User: The target is an immunity protein 35 domain-containing protein from Chryseobacterium.

Target sequence: MLSENEIINVAKTYLAAIEKKVGEPLILPQELMIKKKYGIYFIYHSKKYWETKDWEEKLLGNAPFLVESKSGKIIEFGTSRGIDFYIEEYEAGRLPDMPRLSDFQ

Starting minibinder sequence: MSELVERVYKENVDILTKIYNVAKKRLEGASKEIIDDLDSEYKIKLKQIELIYEKYKNINDEEEFKIFKREIEGAMYNFDEKAAALIDIAKALQ

Predicted complex (target, then binder):
Amino acid sequence: MLSENEIINVAKTYLAAIEKKVGEPLILPQELMIKKKYGIYFIYHSKKYWETKDWEEKLLGNAPFLVESKSGKIIEFGTSRGIDFYIEEYEAGRLPDMPRLSDFQ
Amino acid sequence: MSELVERVYKENVDILTKIYNVAKKRLEGASKEIIDDLDSEYKIKLKQIELIYEKYKNINDEEEFKIFKREIEGAMYNFDEKAAALIDIAKALQ
């Protein structure tokens, strides 16, 4: 079982890979983290968008993700729904196969 | 309940349109095919959520409101990701 700090470090490492792909600084706002016994849900944004709220700076296609506490496994979701929808689907066991972290490394 | 349906509809039209406008600006100078693909997808999505709104605009039932919200979210599905993909394609061709 990973500690909260270990889970956050996994998320930061994953985000660094995304930053490299998209070519701009990103942020994991602490206030958007949703903590469960089984892991933490993260929502990320363009750092510039988060600081300015200027829609012209908004990162498109920034899917939220879960880091599972048992193994650090990352589960990436979609962008069209609120996070509560994905939490409900995950806890019900209804999520389809999603891209893994290896697809981004 | 009809006021909540209308608010959700308007919020999603606004979100869809903002994504479209951001993508359209970032695609200035892209090929006609790429721009036409974005435009077509936006028009299809906009029509889909409009039809869903018309279907549910007069409901007075919380259960139907939940169904409405799920249908709207389904219609919005992947537009953000589609727009991002088109921008990536346009960048690769420059």

Model: Every structure and binding outcome here is computed, with no measurement behind it.

User: Is the candidate with alanine 23 to proline and glutamate 81 to aspartate a weaker or stronger partner for the target?

Model: Weaker, the prediction says. Neither it nor the starting binder docks reliably, so contacts can't explain the difference. Proline lacks the backbone NH a helix needs and may disturb the binder's first helix. The starting binder remains the template, the best design so far.

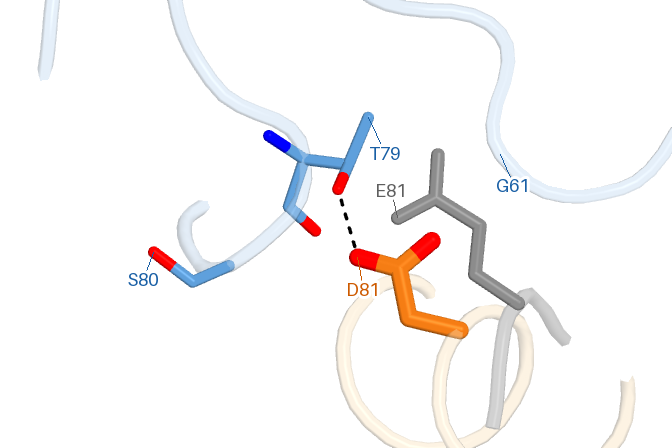
Glutamate 81 to aspartate near target Gly61, Thr79 and Ser80, with the old binder laid onto the new pose (old side chain gray, new orange, target blue). Here and below, any dashes link polar atoms that lie close in one sampled model; the description keeps to bonds found in a majority of the models.

User: Weaker or stronger: the binder with aspartate 80 to asparagine and alanine 84 to serine?

Model: Weaker, as modelled. These mutations remove a charge and add a hydroxyl on the binder's third helix, but with no dependable pose before or after, the cause is unclear. Neither is kept.

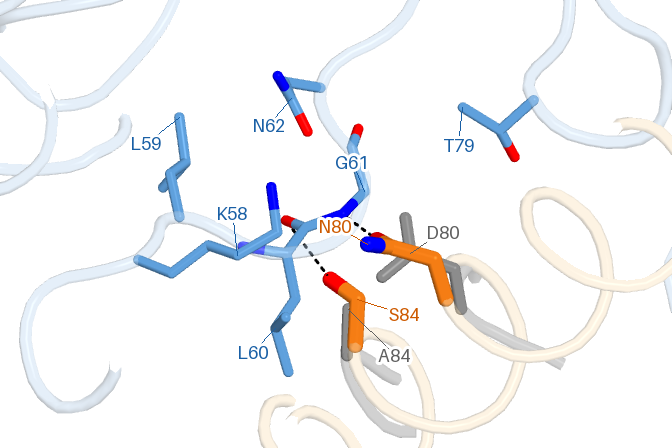
Aspartate 80 to asparagine and alanine 84 to serine, with target Leu60, Gly61 and Thr79.

User: I only have budget for candidates that improve binding. Does glutamate 73 to tyrosine with alanine 84 to glycine qualify?

Model: It doesn't; predicted binding goes down. Glycine may loosen the third helix, though the placement is still too uncertain to read contacts from. The template stands.

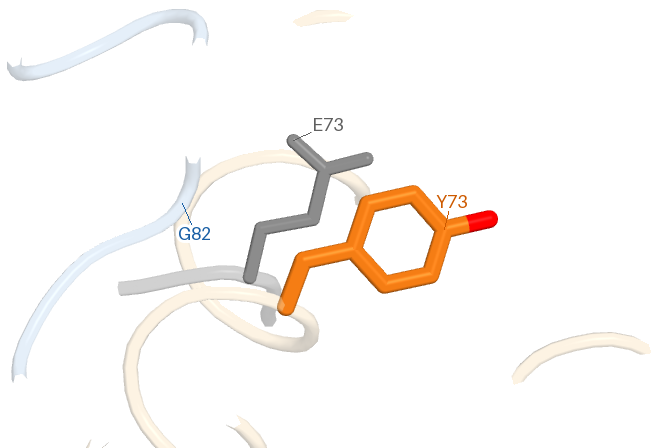
Glutamate 73 to tyrosine near target Gly82, with the old binder laid onto the new pose.

User: Is binding worse or better with asparagine 78 to glutamine and aspartate 80 to glutamate?

Model: Better, by prediction, and a credible pose emerges. On the binder's third helix, Gln78 only grazes target Ser80, while Glu80 rests against target Leu60 and hydrogen-bonds to the backbone of target Gly61. Glutamate's extra methylene may fit this loop better, although the two mutations share the credit. This becomes the template.

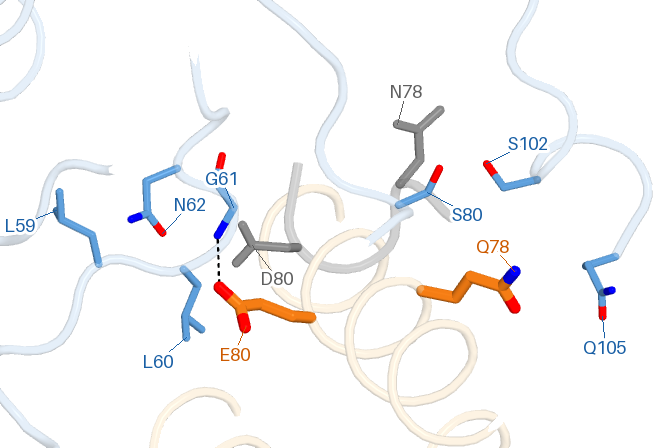
Aspartate 80 to glutamate and asparagine 78 to glutamine, with target Leu60, Gly61 and Ser80.

User: Would you expect arginine 26 to tyrosine with glutamine 78 to lysine to help this binder engage the target?

Model: No, it should hinder engagement severely, and the pose becomes unreliable. Binder Arg26, on the first helix, hydrogen-bonds to the backbone of target Glu56 and Lys58, which tyrosine probably can't reproduce. Binder Gln78 has little contact to lose, but the new lysine could also contribute. Both are dropped.

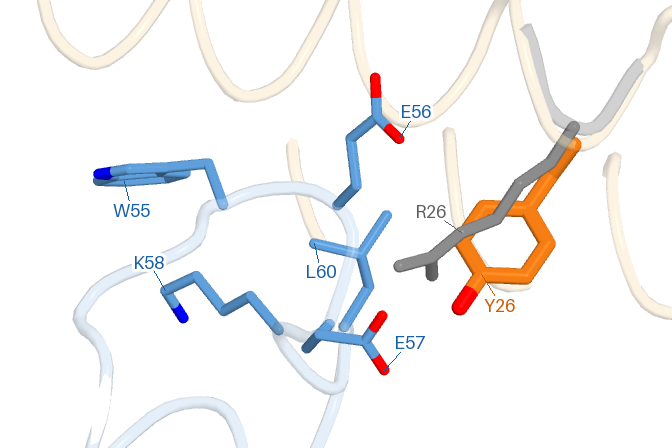
Arginine 26 to tyrosine near target Glu56 and Lys58, with the candidate laid onto the template's pose.

User: Is the candidate with arginine 70 to glutamate and glutamate 80 to asparagine a weaker or stronger partner?

Model: Much weaker, it appears from the model, with no trustworthy pose. Binder Arg70, on the third helix, forms a salt bridge with target Glu88, so reversing its charge likely brings repulsion. Binder Asn80 also lacks the charge and reach that Glu80 offers target Leu60 and Gly61. The template is unchanged.

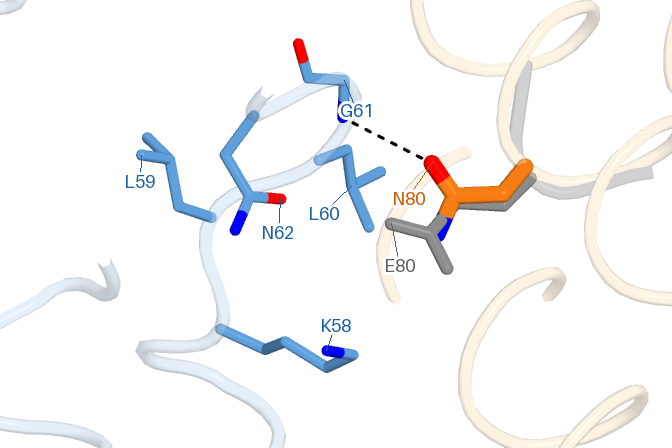
Glutamate 80 to asparagine, with target Leu60, Gly61 and Asn62.

User: Weaker or stronger: alanine 23 to phenylalanine with glutamate 80 to glutamine?

Model: Far weaker in the prediction, which no longer settles on a pose. Binder Ala23 just brushes target Leu60, and a ring may not fit there. Glutamine matches binder Glu80 in length but is neutral, so it may hold the backbone of target Gly61 less well. Neither carries forward.

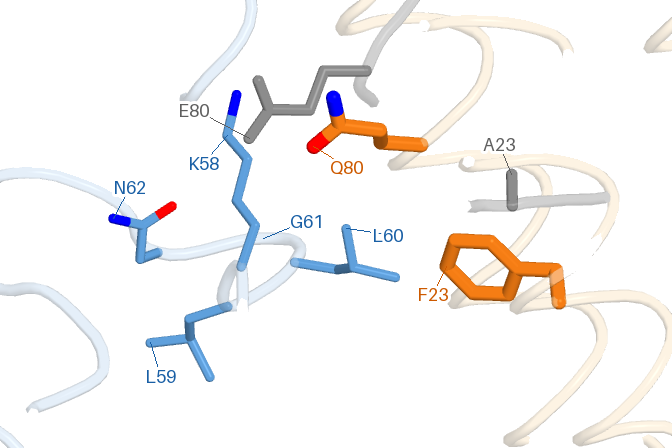
Glutamate 80 to glutamine and alanine 23 to phenylalanine, with target Leu60 and Gly61.

User: On my budget, does isoleucine 15 to aspartate with glycine 74 to alanine qualify?

Model: It qualifies; computed binding goes up. On the binder's first helix, Ile15 hardly reaches target Trp55, whereas Asp15 lies against it. On the third, Gly74 skims target Ser80, whereas Ala74 presses on target Arg81. Alanine plausibly adds surface and steadies the helix, but either mutation could drive the gain. Both enter the template.

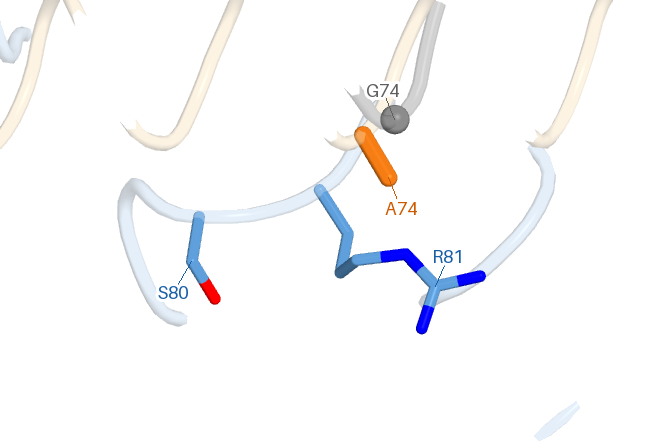
Glycine 74 to alanine, with target Ser80 and Arg81.

User: Is binding worse or better with arginine 70 to leucine and glutamate 81 to glutamine?

Model: Much worse, as computed. Binder Leu70 only brushes target Phe85 and Glu88. The salt bridge to Glu88 is gone, which may outweigh relieving Arg70's closeness to the positive target Arg81. Binder Gln81 keeps the hydrogen bond to target Thr79 but loses Glu81's packing against target Thr79 and Ser80. The template stays.

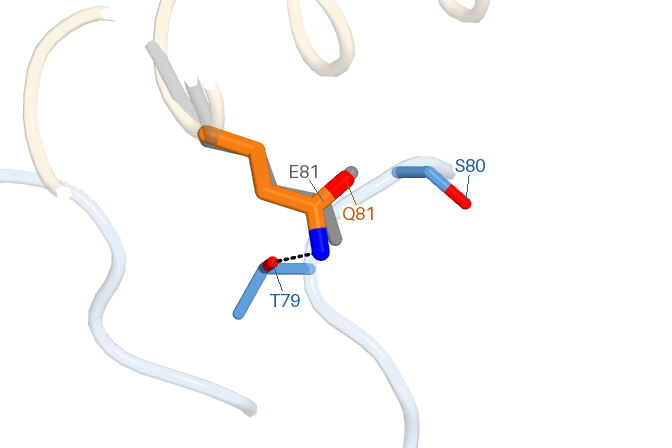
Glutamate 81 to glutamine, with target Thr79 and Ser80.

User: Would you expect isoleucine 49 to methionine with tyrosine 77 to alanine to help engagement?

Model: No, it should hinder it. Binder position 49, on the second helix, has no lasting target contact either way. Binder Tyr77, on the third, lies across target Ser80, Arg81 and Gly82, and alanine no longer reaches Gly82. That smaller footprint is a plausible cause, and the candidate is set aside.

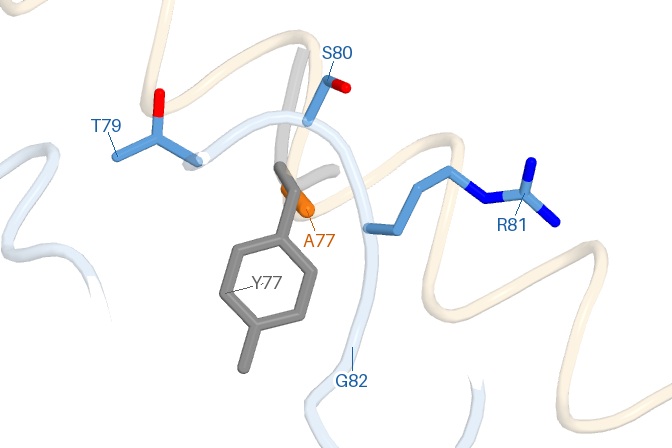
Tyrosine 77 to alanine, with target Ser80, Arg81 and Gly82.

User: Is the candidate with tyrosine 77 to phenylalanine and glutamate 80 to tyrosine a weaker or stronger partner?

Model: Far weaker, the model suggests, and its placement is uncertain. Binder position 77 loses only a hydroxyl, while position 80 trades the carboxylate beside target Gly61 for a bulky ring. The latter looks more disruptive, but this pair can't establish that. Neither is adopted.

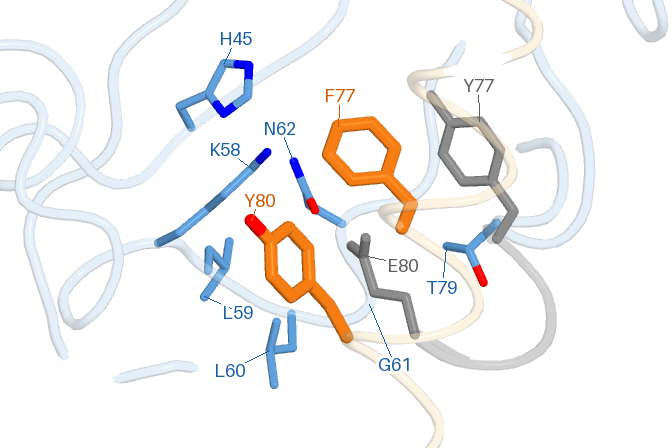
Tyrosine 77 to phenylalanine and glutamate 80 to tyrosine, with target Leu60, Gly61 and Thr79.

User: Weaker or stronger: isoleucine 72 to valine with glutamate 81 to glutamine?

Model: Stronger, by prediction, so this is the new template. Binder position 72 makes no steady target contact before or after. Binder Gln81 again keeps the hydrogen bond to target Thr79 while giving up packing, and binder Glu80 now also nestles against target Gly61. The contacts don't fully explain the gain. Since Gln81 is tolerated here, Leu70 looks the likelier culprit in their earlier pairing.

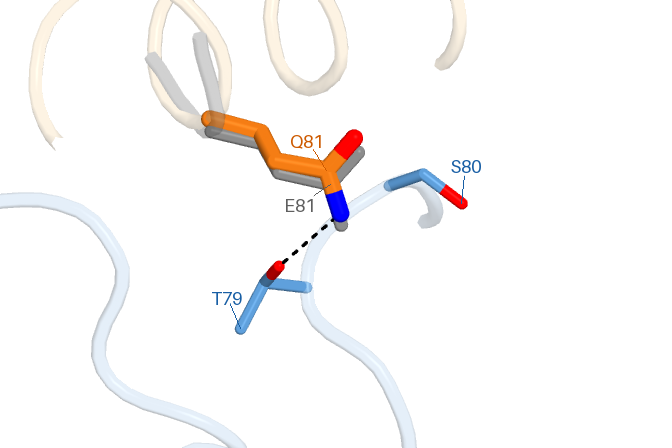
Glutamate 81 to glutamine, with target Thr79 and Ser80.

User: Does glutamate 80 to arginine with aspartate 88 to glutamate earn a place in my budget?

Model: It doesn't; predicted binding falls sharply and no reliable pose remains. Binder Asp88 has no stable target contact. Arginine at binder position 80 is larger, positive and unable to accept a hydrogen bond as glutamate does, so it probably suits target Leu60 and Gly61 poorly. The template holds.

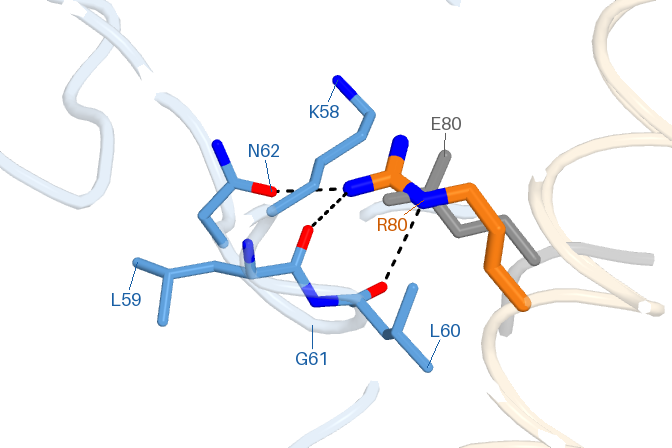
Glutamate 80 to arginine, with target Lys58, Leu60 and Gly61.

User: Is binding worse or better with isoleucine 19 to threonine and valine 22 to leucine?

Model: Worse, as modelled. On the binder's first helix, Thr19 still meets target Leu60, and Leu22 extends valine's contact with target Trp55 to Glu56 and Leu60. Yet binder Arg70 loses its packing on target Phe85, as does binder Glu80 on target Gly61. Leucine may nudge the binder aside, or polar threonine may suit Leu60 less. Both are discarded.

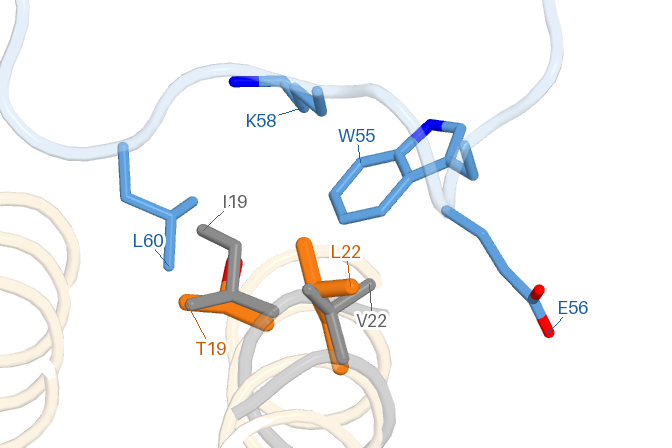
Valine 22 to leucine and isoleucine 19 to threonine, with target Trp55, Glu56 and Leu60.

User: Would you expect lysine 25 to histidine with arginine 26 to glutamate to help?

Model: No, it should hinder engagement greatly, leaving no dependable pose. Binder Lys25 leans on target Glu56 and forms a salt bridge with it, while binder Arg26 bonds to the nearby target backbone. A shorter, mostly neutral histidine and a negative glutamate seem ill suited to those roles. The template keeps both basic residues.

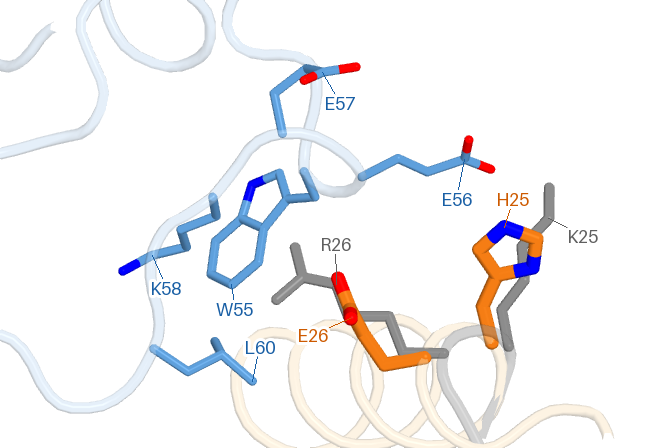
Arginine 26 to glutamate and lysine 25 to histidine near target Glu56 and Lys58, with the candidate laid onto the template's pose.

User: Is the candidate with arginine 70 to aspartate and alanine 84 to serine a weaker or stronger partner?

Model: Much weaker, it appears in the prediction, and the docking is uncertain. In the template, binder Arg70 lies against target Phe85 and pairs with target Glu88, which would likely repel aspartate. Binder Ala84 touches the nonpolar target Leu60, where a hydroxyl may be unwelcome. Neither is kept.

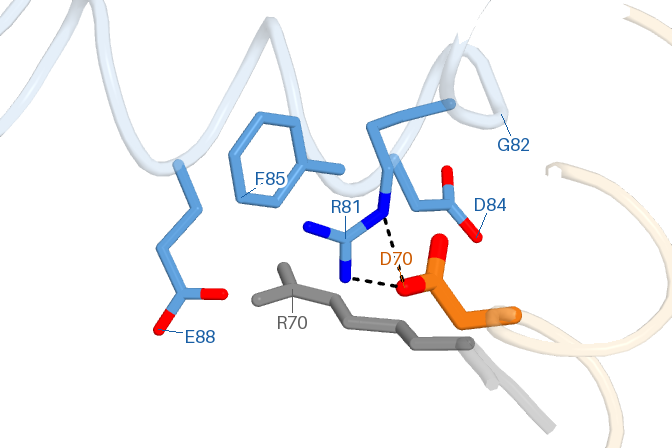
Arginine 70 to aspartate, with target Arg81, Phe85 and Glu88.

User: Weaker or stronger: lysine 66 to tyrosine with glutamate 80 to aspartate?

Model: Weaker, as computed, though the pose survives. On the binder's third helix, Tyr66 replaces lysine's salt bridge to target Glu88 with a hydrogen bond. Binder Asp80 still touches target Leu60 and bonds to the backbone of target Gly61, but no longer packs against Gly61. These losses seem to outweigh a new contact between binder Gln81 and target Ser80. The template remains.

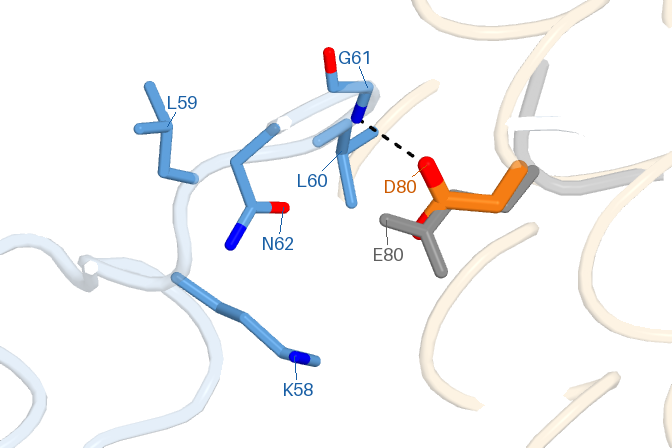
Glutamate 80 to aspartate, with target Leu60 and Gly61.

User: Does aspartate 15 to glutamate with glutamate 80 to arginine qualify for my budget?

Model: It doesn't; expected binding drops steeply, with no credible pose. Lengthening binder Asp15 beside target Trp55 is chemically mild. Arginine at binder position 80 has now accompanied a large loss with different partners, making it the likelier cause. Both are left out.

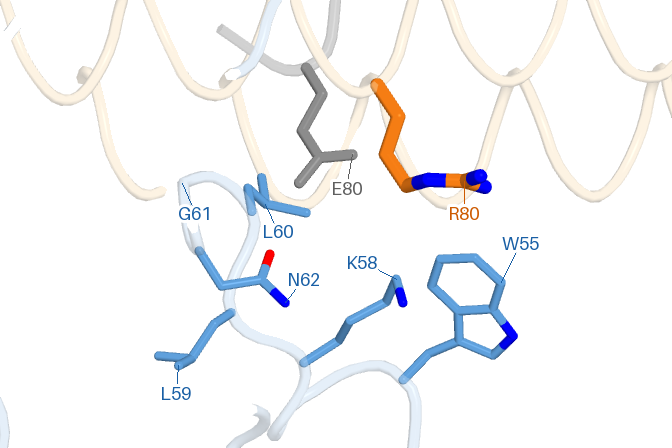
Glutamate 80 to arginine, with target Trp55, Leu60 and Gly61.

User: Is binding worse or better with tyrosine 77 to glutamate and aspartate 88 to asparagine?

Model: Far worse, by prediction, and the pose is unreliable. Binder Asp88 lacks a steady target contact, so suspicion falls on binder position 77. Alanine there retains a pose, which suggests that a charge against target Ser80, Arg81 and Gly82 may cost more than losing the ring alone. The template is unchanged.

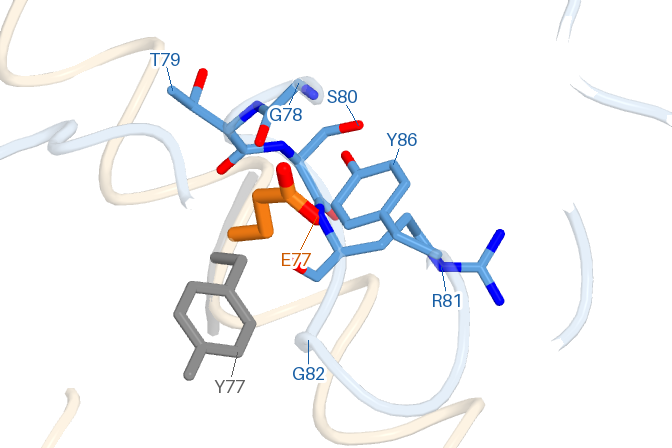
Tyrosine 77 to glutamate near target Ser80, Arg81 and Gly82, with the candidate laid onto the template's pose.

User: Which design is best overall?

Model: The current template, which is predicted to bind far better than the starting binder and has a confidently modelled interface. It carries isoleucine 15 to aspartate, isoleucine 72 to valine, glycine 74 to alanine, asparagine 78 to glutamine, aspartate 80 to glutamate and glutamate 81 to glutamine.

Final sequence: MSELVERVYKENVDDLTKIYNVAKKRLEGASKEIIDDLDSEYKIKLKQIELIYEKYKNINDEEEFKIFKREVEAAMYQFEQKAAALIDIAKALQ

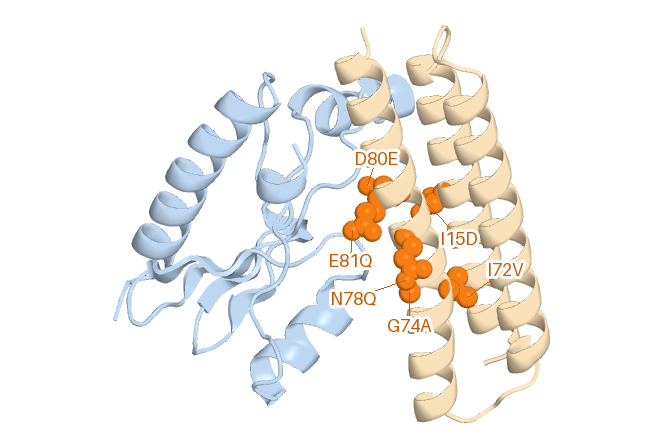
The final complex, with the target pale blue, the binder pale orange and side chains that differ from the start as orange spheres.

User: What does this target want from a binder?

Model: The predictions favor two binder helices sharing the interface, though paired mutations make each position's role an inference.

On the first helix, binder Asp15, Lys18 and Val22 cover target Trp55, and nonpolar Ile19 meets target Leu60. Binder positions 25 and 26 favor long, positive side chains, for target Glu56 and the adjoining backbone.

On the third helix, binder position 80 favors glutamate against target Leu60 and Gly61. Aspartate can keep the hydrogen bond, while every candidate with a neutral or positive residue there lacks a reliable pose. Binder Lys66 and Arg70 supply positive charge for target Glu88. Binder Tyr77 spreads over target Ser80 to Gly82, Gln81 hydrogen-bonds to target Thr79, and small Ala74 and Ala84 fit against target Arg81 and Leu60, respectively.

The predictions argue against removing those positive charges, replacing the binder's Glu80, shrinking or charging its Tyr77, adding bulk at its positions 22 and 23, or putting proline or glycine into these helices.